# Editing a nanobody against a DUF1292 domain-containing protein

## The starting design

The starting design is a 123-residue nanobody that lays its CDR3 loop along strands of the target, a DUF1292 domain-containing protein from a Mollicutes bacterium. All structures and outcomes here are model predictions, and experiments might show otherwise.

Target sequence: MKINVNDVITLKDNRQFLVLSDTIYNETRYLYIIELTEEGQEIVDNVKIVKEVVTGDGSKLVTVTDYDEIDYVKEALVESLDKNELI

Starting design: QVQLVESGGGLAKPGGSLRLSCVATGTIIRIYVMGWYRQAPGKDRELVAEIFRSGTTNYADSVKGRFTISRDDAKNAVYLQMSDLKSEDTAVYYCNIYNDSGSHPGVLVIVYWGQGTRVTVSS

Modelled complex:
């Protein structure tokens, strides 16, 4: 997958998200992302957890909304924020 | 990182032809729709043509019958065959891709744009 930590991804509706951190749980890659404004890349306090879904024709990102799934990965994603700041 | 690289733009005379190409490189991201947009000076960017994975196409009324879009999924490439060119076709042409239709809740519909290739039609 070529979406990396610190990448900015742009959605079709022109919203932009910064990839803050990632982790792997049960062989699935999860990303912690935060929405930016268009004008100054300011943070608008809209944080999401997404997971990478691999298909036969590439991969896509899917929002994680299941509370149990969030609980499993959130601590690791938050801990990974500190490691990424050293880079 | 996903990059879209356009080529094939340039100068043409009215009635002439050009073939634009766009190749997506560095991607594992699913490519659902590939398309061409254009922007003339002082105007908004407008859809020219798009093609879905199914092969279904959509064209702006102004180019129907003159332009043909096609895709090569093995190369992650989209092409625009432009025929019977007119001065009003003068613009910067941008390719784009979308990873998904957006019909399934929770899927991020991610877009990538190329840097553009200039087409000038003049006598």
């Amino acid at each position: 997958m070529k979406i990396n930590v610190n990448d900015v991804i742009t959605l079709k509706d022109n919203r932009q998200f910064l990839v803050l951190s990632d982790t792997i749980y049960n062989e699935t890659r999860y990303l912690y992302i935060i929405e930016l404004t268009e004008e100054g890349q300011e943070i608008v306090d809209n944080v999401k957890i997404v997971k990478e879904v691999v298909t036969g024709d590439g991969s896509k990102l899917v929002t994680v909304t299941d509370y149990d799934e969030i609980d499993y990965v959130k601590e690791a994603l938050v801990e990974s924020l500190d490691k990424n700041e050293l880079i | 990182q996903v990059q879209l690289v356009e080529s094939g733009g340039g100068l043409a005379k009215p009635g002439g032809s050009l073939r634009l190409s766009c190749v997506a490189t560095g991607t594992i991201i699913r490519i659902y729709v590939m398309g061409w947009y254009r922007q003339a000076p002082g105007k908004d960017r407008e859809l020219v043509a798009e093609i879905f994975r199914s092969g279904t196409t959509n064209y702006a009324d102004s180019v129907k019958g003159r332009f043909t879009i096609s895709r090569d999924d093995a190369k992650n490439a989209v092409y625009l065959q432009m025929s019977d060119l007119k001065s009003e076709d003068t613009a910067v042409y941008y390719c784009n891709i979308y990873n998904d239709s957006g019909s399934h809740p929770g899927v991020l519909v991610i877009v990538y744009w190329g840097q553009g290739t200039r087409v000038t039609v003049s006598s």

Numbering is sequential along each chain, with no antibody scheme. Residues belong to the binder unless labelled as the target's.

In CDR3, G106, L108, V109 and V111 form backbone hydrogen bonds with target T63, L61, K12 and T10, respectively. L108 rests against target L11 and L61, I110 against target L61, and Y98 against target K12. In CDR1, I28 and I29 meet target K2 and I3. R30, along with R53 of CDR2, forms a salt bridge with target D57.

Each step edits the incumbent, the best design so far, and is compared with it.

## Step 1: R53K+V111Y

Modeling suggests that, upon R53K+V111Y, the binder loses much of its affinity. No reliable pose emerges, and the starting design stays. Lysine keeps the charge facing target D57 but has a different hydrogen-bonding geometry. Tyrosine adds a large ring where V111 sat against target T10 and K12. Either could be responsible.

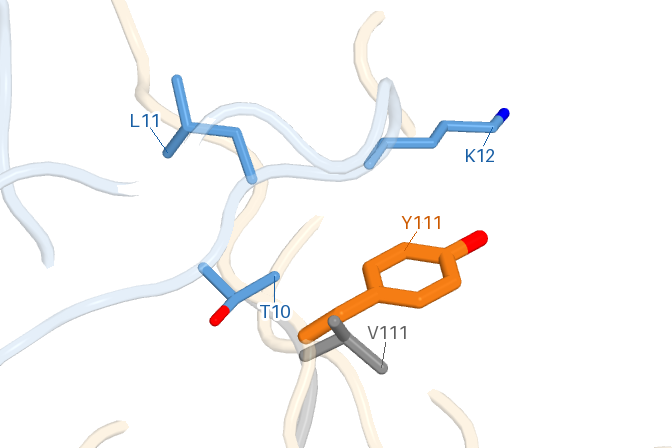
V111Y beside target T10, L11 and K12, with the old side chain gray, the new one orange and target residues blue. Dashes in these pictures mark polar contacts in a single prediction; the text goes by what most predictions agree on, which may be fewer bonds.

## Step 2: I28W+Y98T+L108F

Binding-wise, the I28W+Y98T+L108F variant is predicted to be severely impaired, and it is dropped. The model cannot place it with confidence. The edits add bulk beside target K2, remove the ring against target K12, and put a rigid ring against target L11 and L61. Their effects cannot be separated.

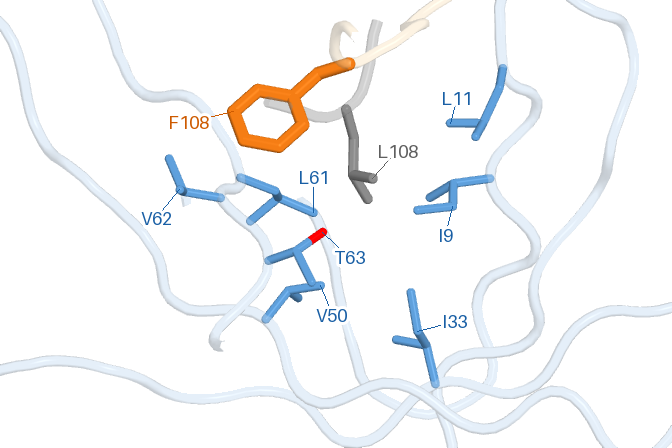
L108F overlaid on the incumbent's pose, near target L11, V50 and L61.

## Step 3: D100L

Looking at D100L, the predicted binding verdict is strongly unfavorable. The pose becomes uncertain, and the incumbent stands. D100 in CDR3 only grazes target K60, so contacts explain little. Its negative charge may complement nearby lysines, or it may help shape the loop in a way leucine cannot.

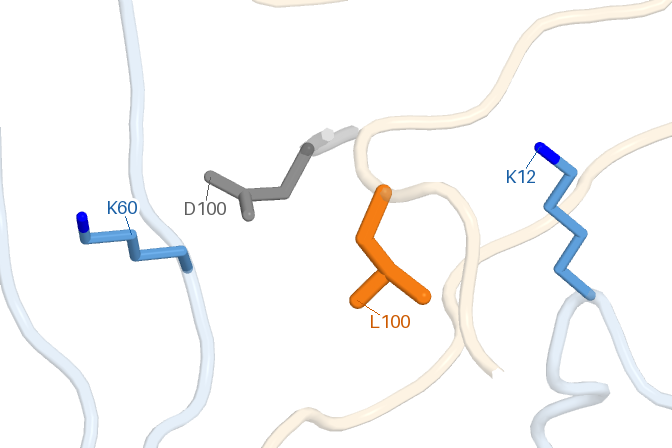
D100L overlaid on the incumbent's pose, with target K12 and K60.

## Step 4: I29R+Y98E+G106K

With I29R+Y98E+G106K, modeled affinity falls sharply, no dependable pose remains, and the edits are discarded. Each introduces a charge: against hydrophobic target I3, in place of the ring on target K12, and beside target T63. Glutamate could in principle pair with that lysine, but any such benefit fails to rescue the set.

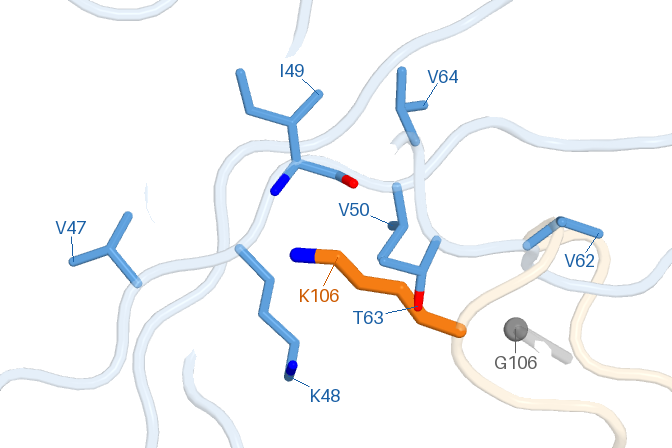
G106K overlaid on the incumbent's pose, near target V62, T63 and V64.

## Step 5: V109E

Binding-wise, the V109E variant is predicted to be improved, and it becomes the incumbent. Position 109 keeps its backbone hydrogen bond to target K12 but no longer packs against it. An acid near that lysine may be electrostatically helpful, though no salt bridge is seen.

The interface also shifts. I31 now meets target D57 and V111 reaches target L11, while I28 and I29 lose their contacts with target K2, S59 and I3.

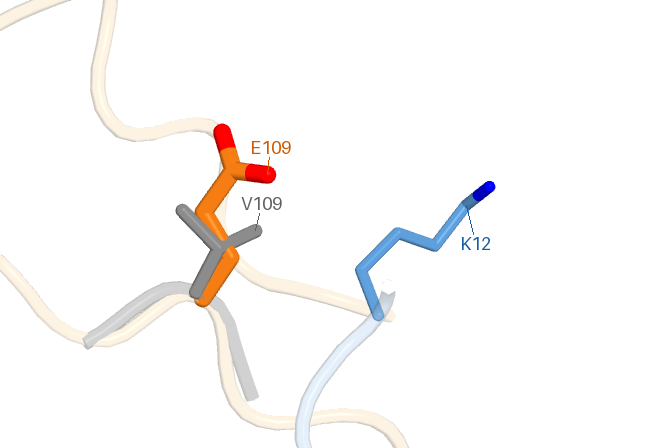
V109E beside target K12.

## Step 6: Y98W+H104N

Looking at Y98W+H104N, the computed binding verdict is favorable, and both edits are carried forward. W98 lies against target K12 as tyrosine did, and its broader ring may cover the lysine's hydrocarbon stem better. Position 104 in CDR3 has no lasting target contact before or after. Tryptophan is the easier explanation, but it is not tested alone.

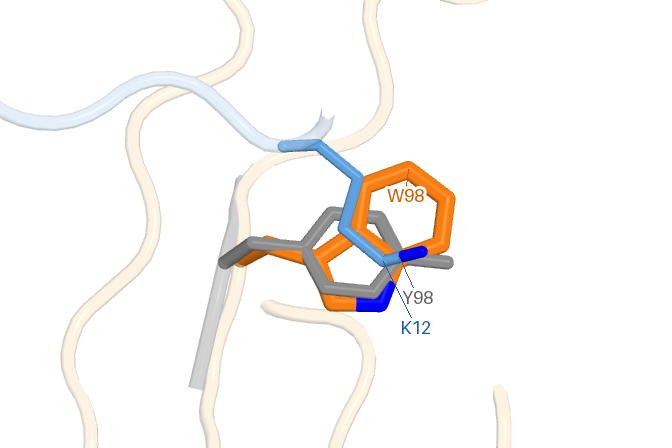
Y98W beside target K12.

## Step 7: I110R+Y112F

Modeling suggests that I110R+Y112F costs the binder much of its affinity. The variant has no trustworthy pose and is set aside. Arginine brings a charge to where I110 touched hydrophobic target L61, while phenylalanine removes only the hydroxyl from the ring against target M1. Burying a charge is the likelier problem.

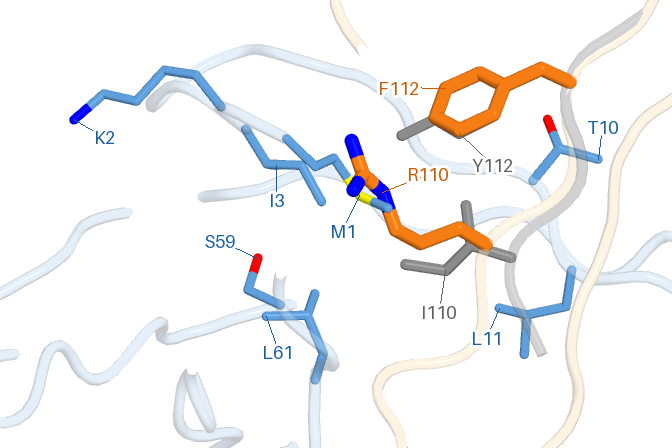
I110R+Y112F overlaid on the incumbent's pose, near target M1, I3, L11 and L61.

## Step 8: T27K+V107T+L108Y

Binding-wise, T27K+V107T+L108Y is predicted to be badly impaired, so the incumbent stays. No convincing pose is found. T27 only brushed target M1, whereas V107 lay against target K60 and L108 against target L11 and L61. Both of the latter become more polar. As in step 2, a ring at 108 accompanies a large loss, which suggests a poor fit without proving it.

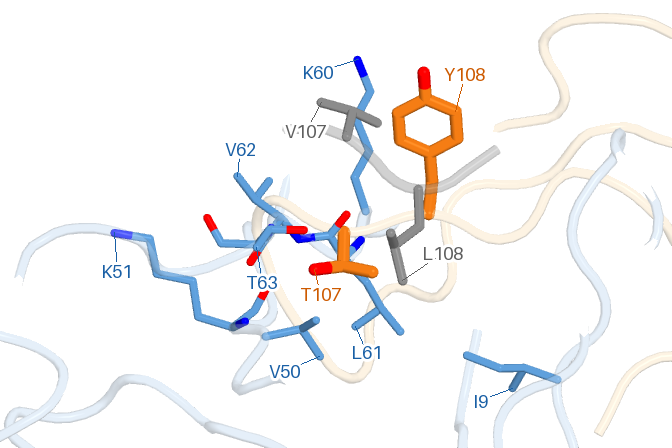
L108Y and V107T overlaid on the incumbent's pose, near target V50, K60 and L61.

## Step 9: I110V

Looking at I110V, the predicted binding verdict is neutral, and I110 is retained. The shorter side chain trades target L61 for target I9. Elsewhere, I31 gains target G58 and Y112 loses target M1. This hydrophobic patch seems to accept either β-branched residue.

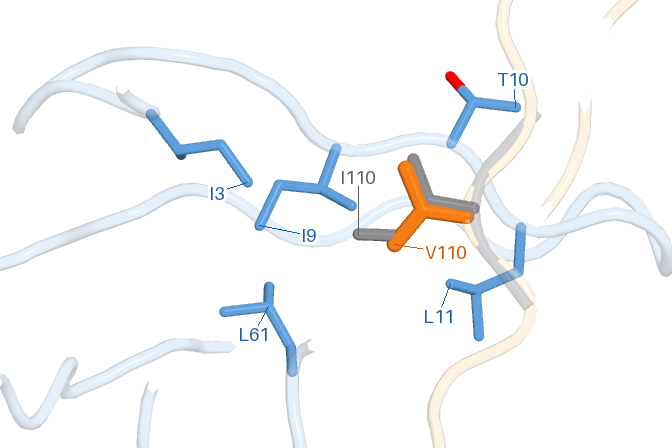
I110V among target I3, I9, L11 and L61.

## Step 10: V107I+I110L

Modeling suggests that, upon V107I+I110L, the binder loses affinity, and neither edit is kept. I107 still lies against target K60. L110 keeps target L61 and adds target M1 and I9, so touching more residues does not ensure a better prediction. Leucine lacks the β-branching of isoleucine and valine, which may matter for holding an extended backbone here.

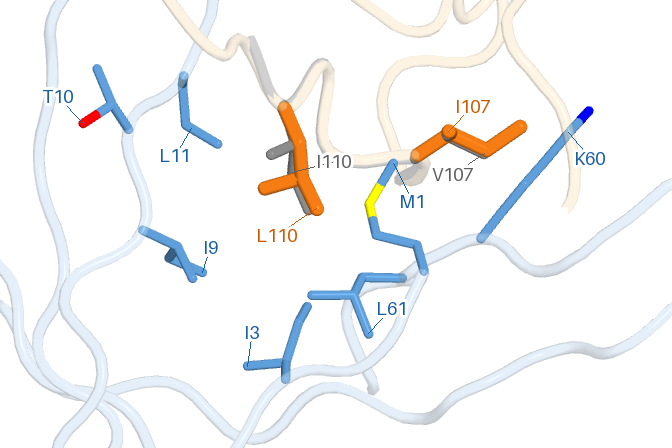
I110L and V107I with target M1, I9, K60 and L61.

## Step 11: G26T

Binding-wise, the G26T variant is predicted to be essentially unchanged, and the incumbent stands. Glycine and threonine alike only skim target M1, so this CDR1 position appears peripheral.

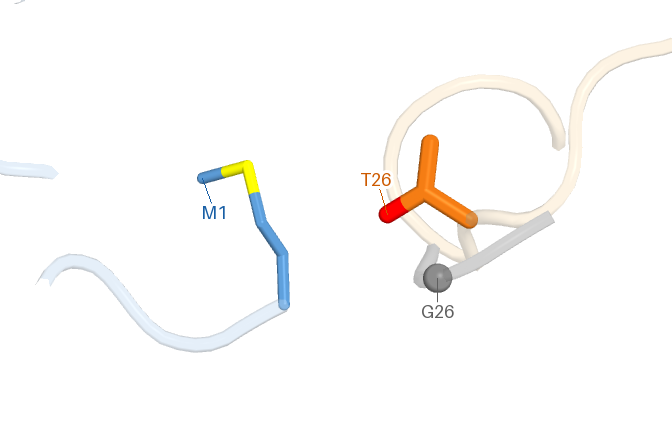
G26T near target M1.

## Step 12: W98D+V107I

Looking at W98D+V107I, the computed binding verdict is strongly unfavorable. The pair yields no reliable pose and is dropped. V107I, beside target K60, was compatible with a pose in step 10, so suspicion falls on removing the ring from target K12. Threonine, glutamate and aspartate at 98 have each appeared in heavily impaired variants, though always with other edits.

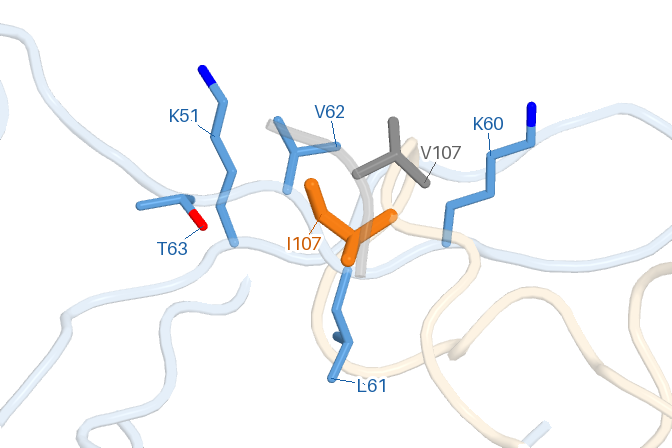
V107I overlaid on the incumbent's pose, near target K60, L61 and V62.

## Step 13: G26N+V107M+I110L

With G26N+V107M+I110L, modeled affinity declines, and the incumbent is kept. N26 still just grazes target M1, M107 stays against target K60, and L110 adds target I9 to its contact with target L61. This variant shares both leucine at 110 and an enlarged residue at 107 with step 10, so either could explain the decline.

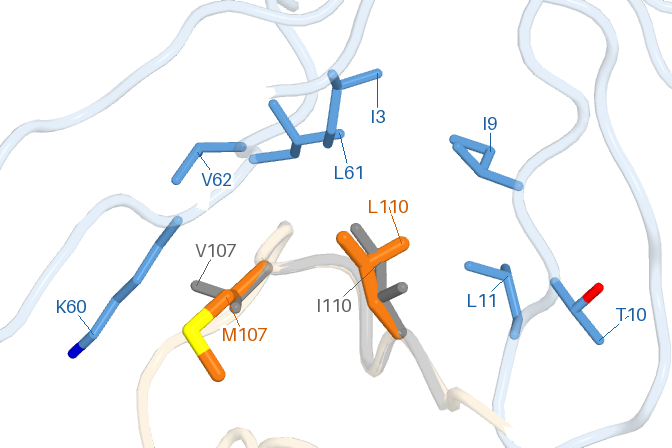
I110L and V107M with target I9, K60 and L61.

## Step 14: Y112P

Binding-wise, the Y112P variant is predicted to be severely impaired. It cannot be placed confidently and is discarded. The contact with target M1 is probably not the main issue, since step 9 lost it at no evident cost. Proline lacks an amide hydrogen and restricts the backbone, so it may distort the segment where neighboring V111 bonds to target T10.

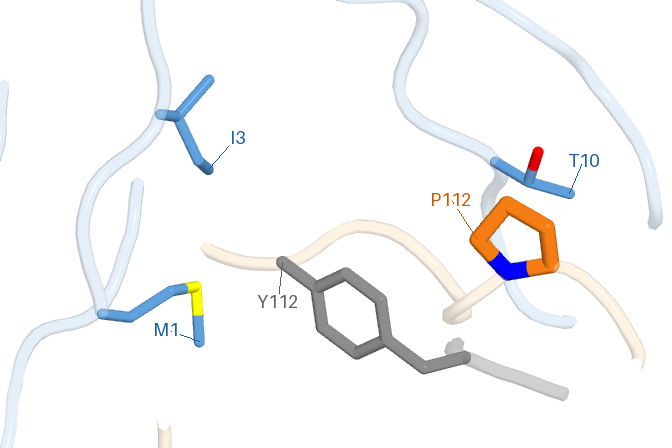
Y112P overlaid on the incumbent's pose, near target M1, I3 and T10.

## Step 15: I28L+N96Y+G106S

Looking at I28L+N96Y+G106S, the predicted binding verdict is unfavorable, and the edits are not adopted. Position 28 goes from no stable contact to brushing target D57, while position 96 in CDR3 loses its faint touch on target K12. S106 preserves glycine's hydrogen bonding to target T63, and I31 gains target G58. These small shifts do not explain the loss.

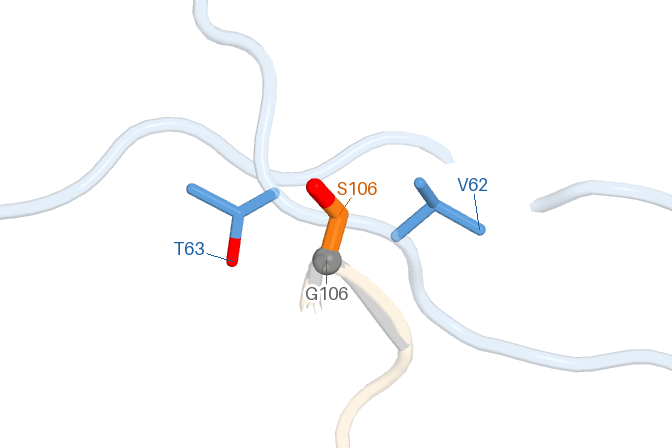
G106S beside target V62 and T63.

## Step 16: I31F+G106L+Y112V

Modeling suggests that, upon I31F+G106L+Y112V, the binder gains affinity, and this variant becomes the incumbent. F31 stays against target D57. L106 keeps the hydrogen bonding to target T63 and adds side-chain packing that glycine could not offer. V112 only grazes target M1, but framework V2 now packs against that methionine and Y32 hydrogen-bonds to its backbone, perhaps using room the tyrosine vacated. L108 also reaches target V50. No single edit can claim the gain.

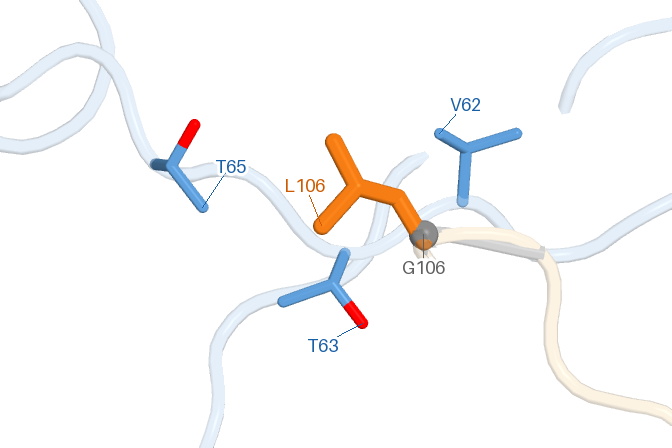
G106L beside target V62, T63 and T65.

## The resulting design

The best design overall carries I31F+Y98W+H104N+G106L+V109E+Y112V. Its predicted binding is far better than that of the start, and its interface is modeled with confidence.

Final design: QVQLVESGGGLAKPGGSLRLSCVATGTIIRFYVMGWYRQAPGKDRELVAEIFRSGTTNYADSVKGRFTISRDDAKNAVYLQMSDLKSEDTAVYYCNIWNDSGSNPLVLEIVVWGQGTRVTVSS

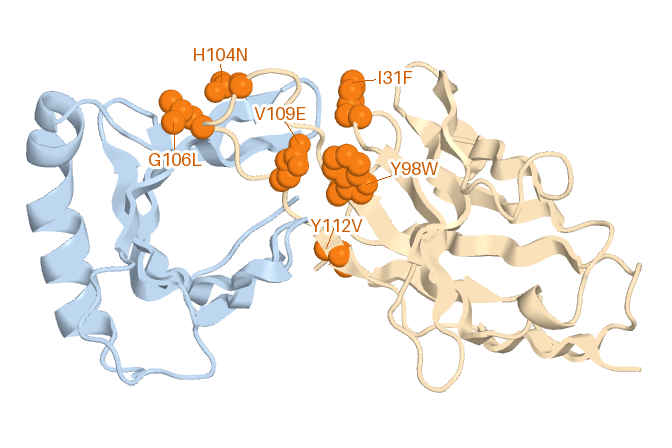
The whole final complex, with the target pale blue, the binder pale orange and side chains that differ from the start as orange spheres.

## What this target wants

The predictions favor an extended CDR3 whose backbone at 106, 108, 109 and 111 bonds to target T63, L61, K12 and T10. Its packing side chains are aliphatic: leucine at 108 against target L11, V50 and L61, isoleucine or valine at 110, and valine at 107 and 111.

Around target K12, they favor an aromatic ring at 98 and glutamate at 109, with framework Y37 supplying a hydrogen bond. D100 is worth keeping despite its faint contact. F31, L106 and V112 are supported as a set, with V2 and Y32 covering target M1.

The clearest things to avoid are leucine at 100 and proline at 112. Evidence from combined edits also argues against rings at 108 or 111, arginine or leucine at 110, larger residues at 107, and small polar or acidic residues at 98.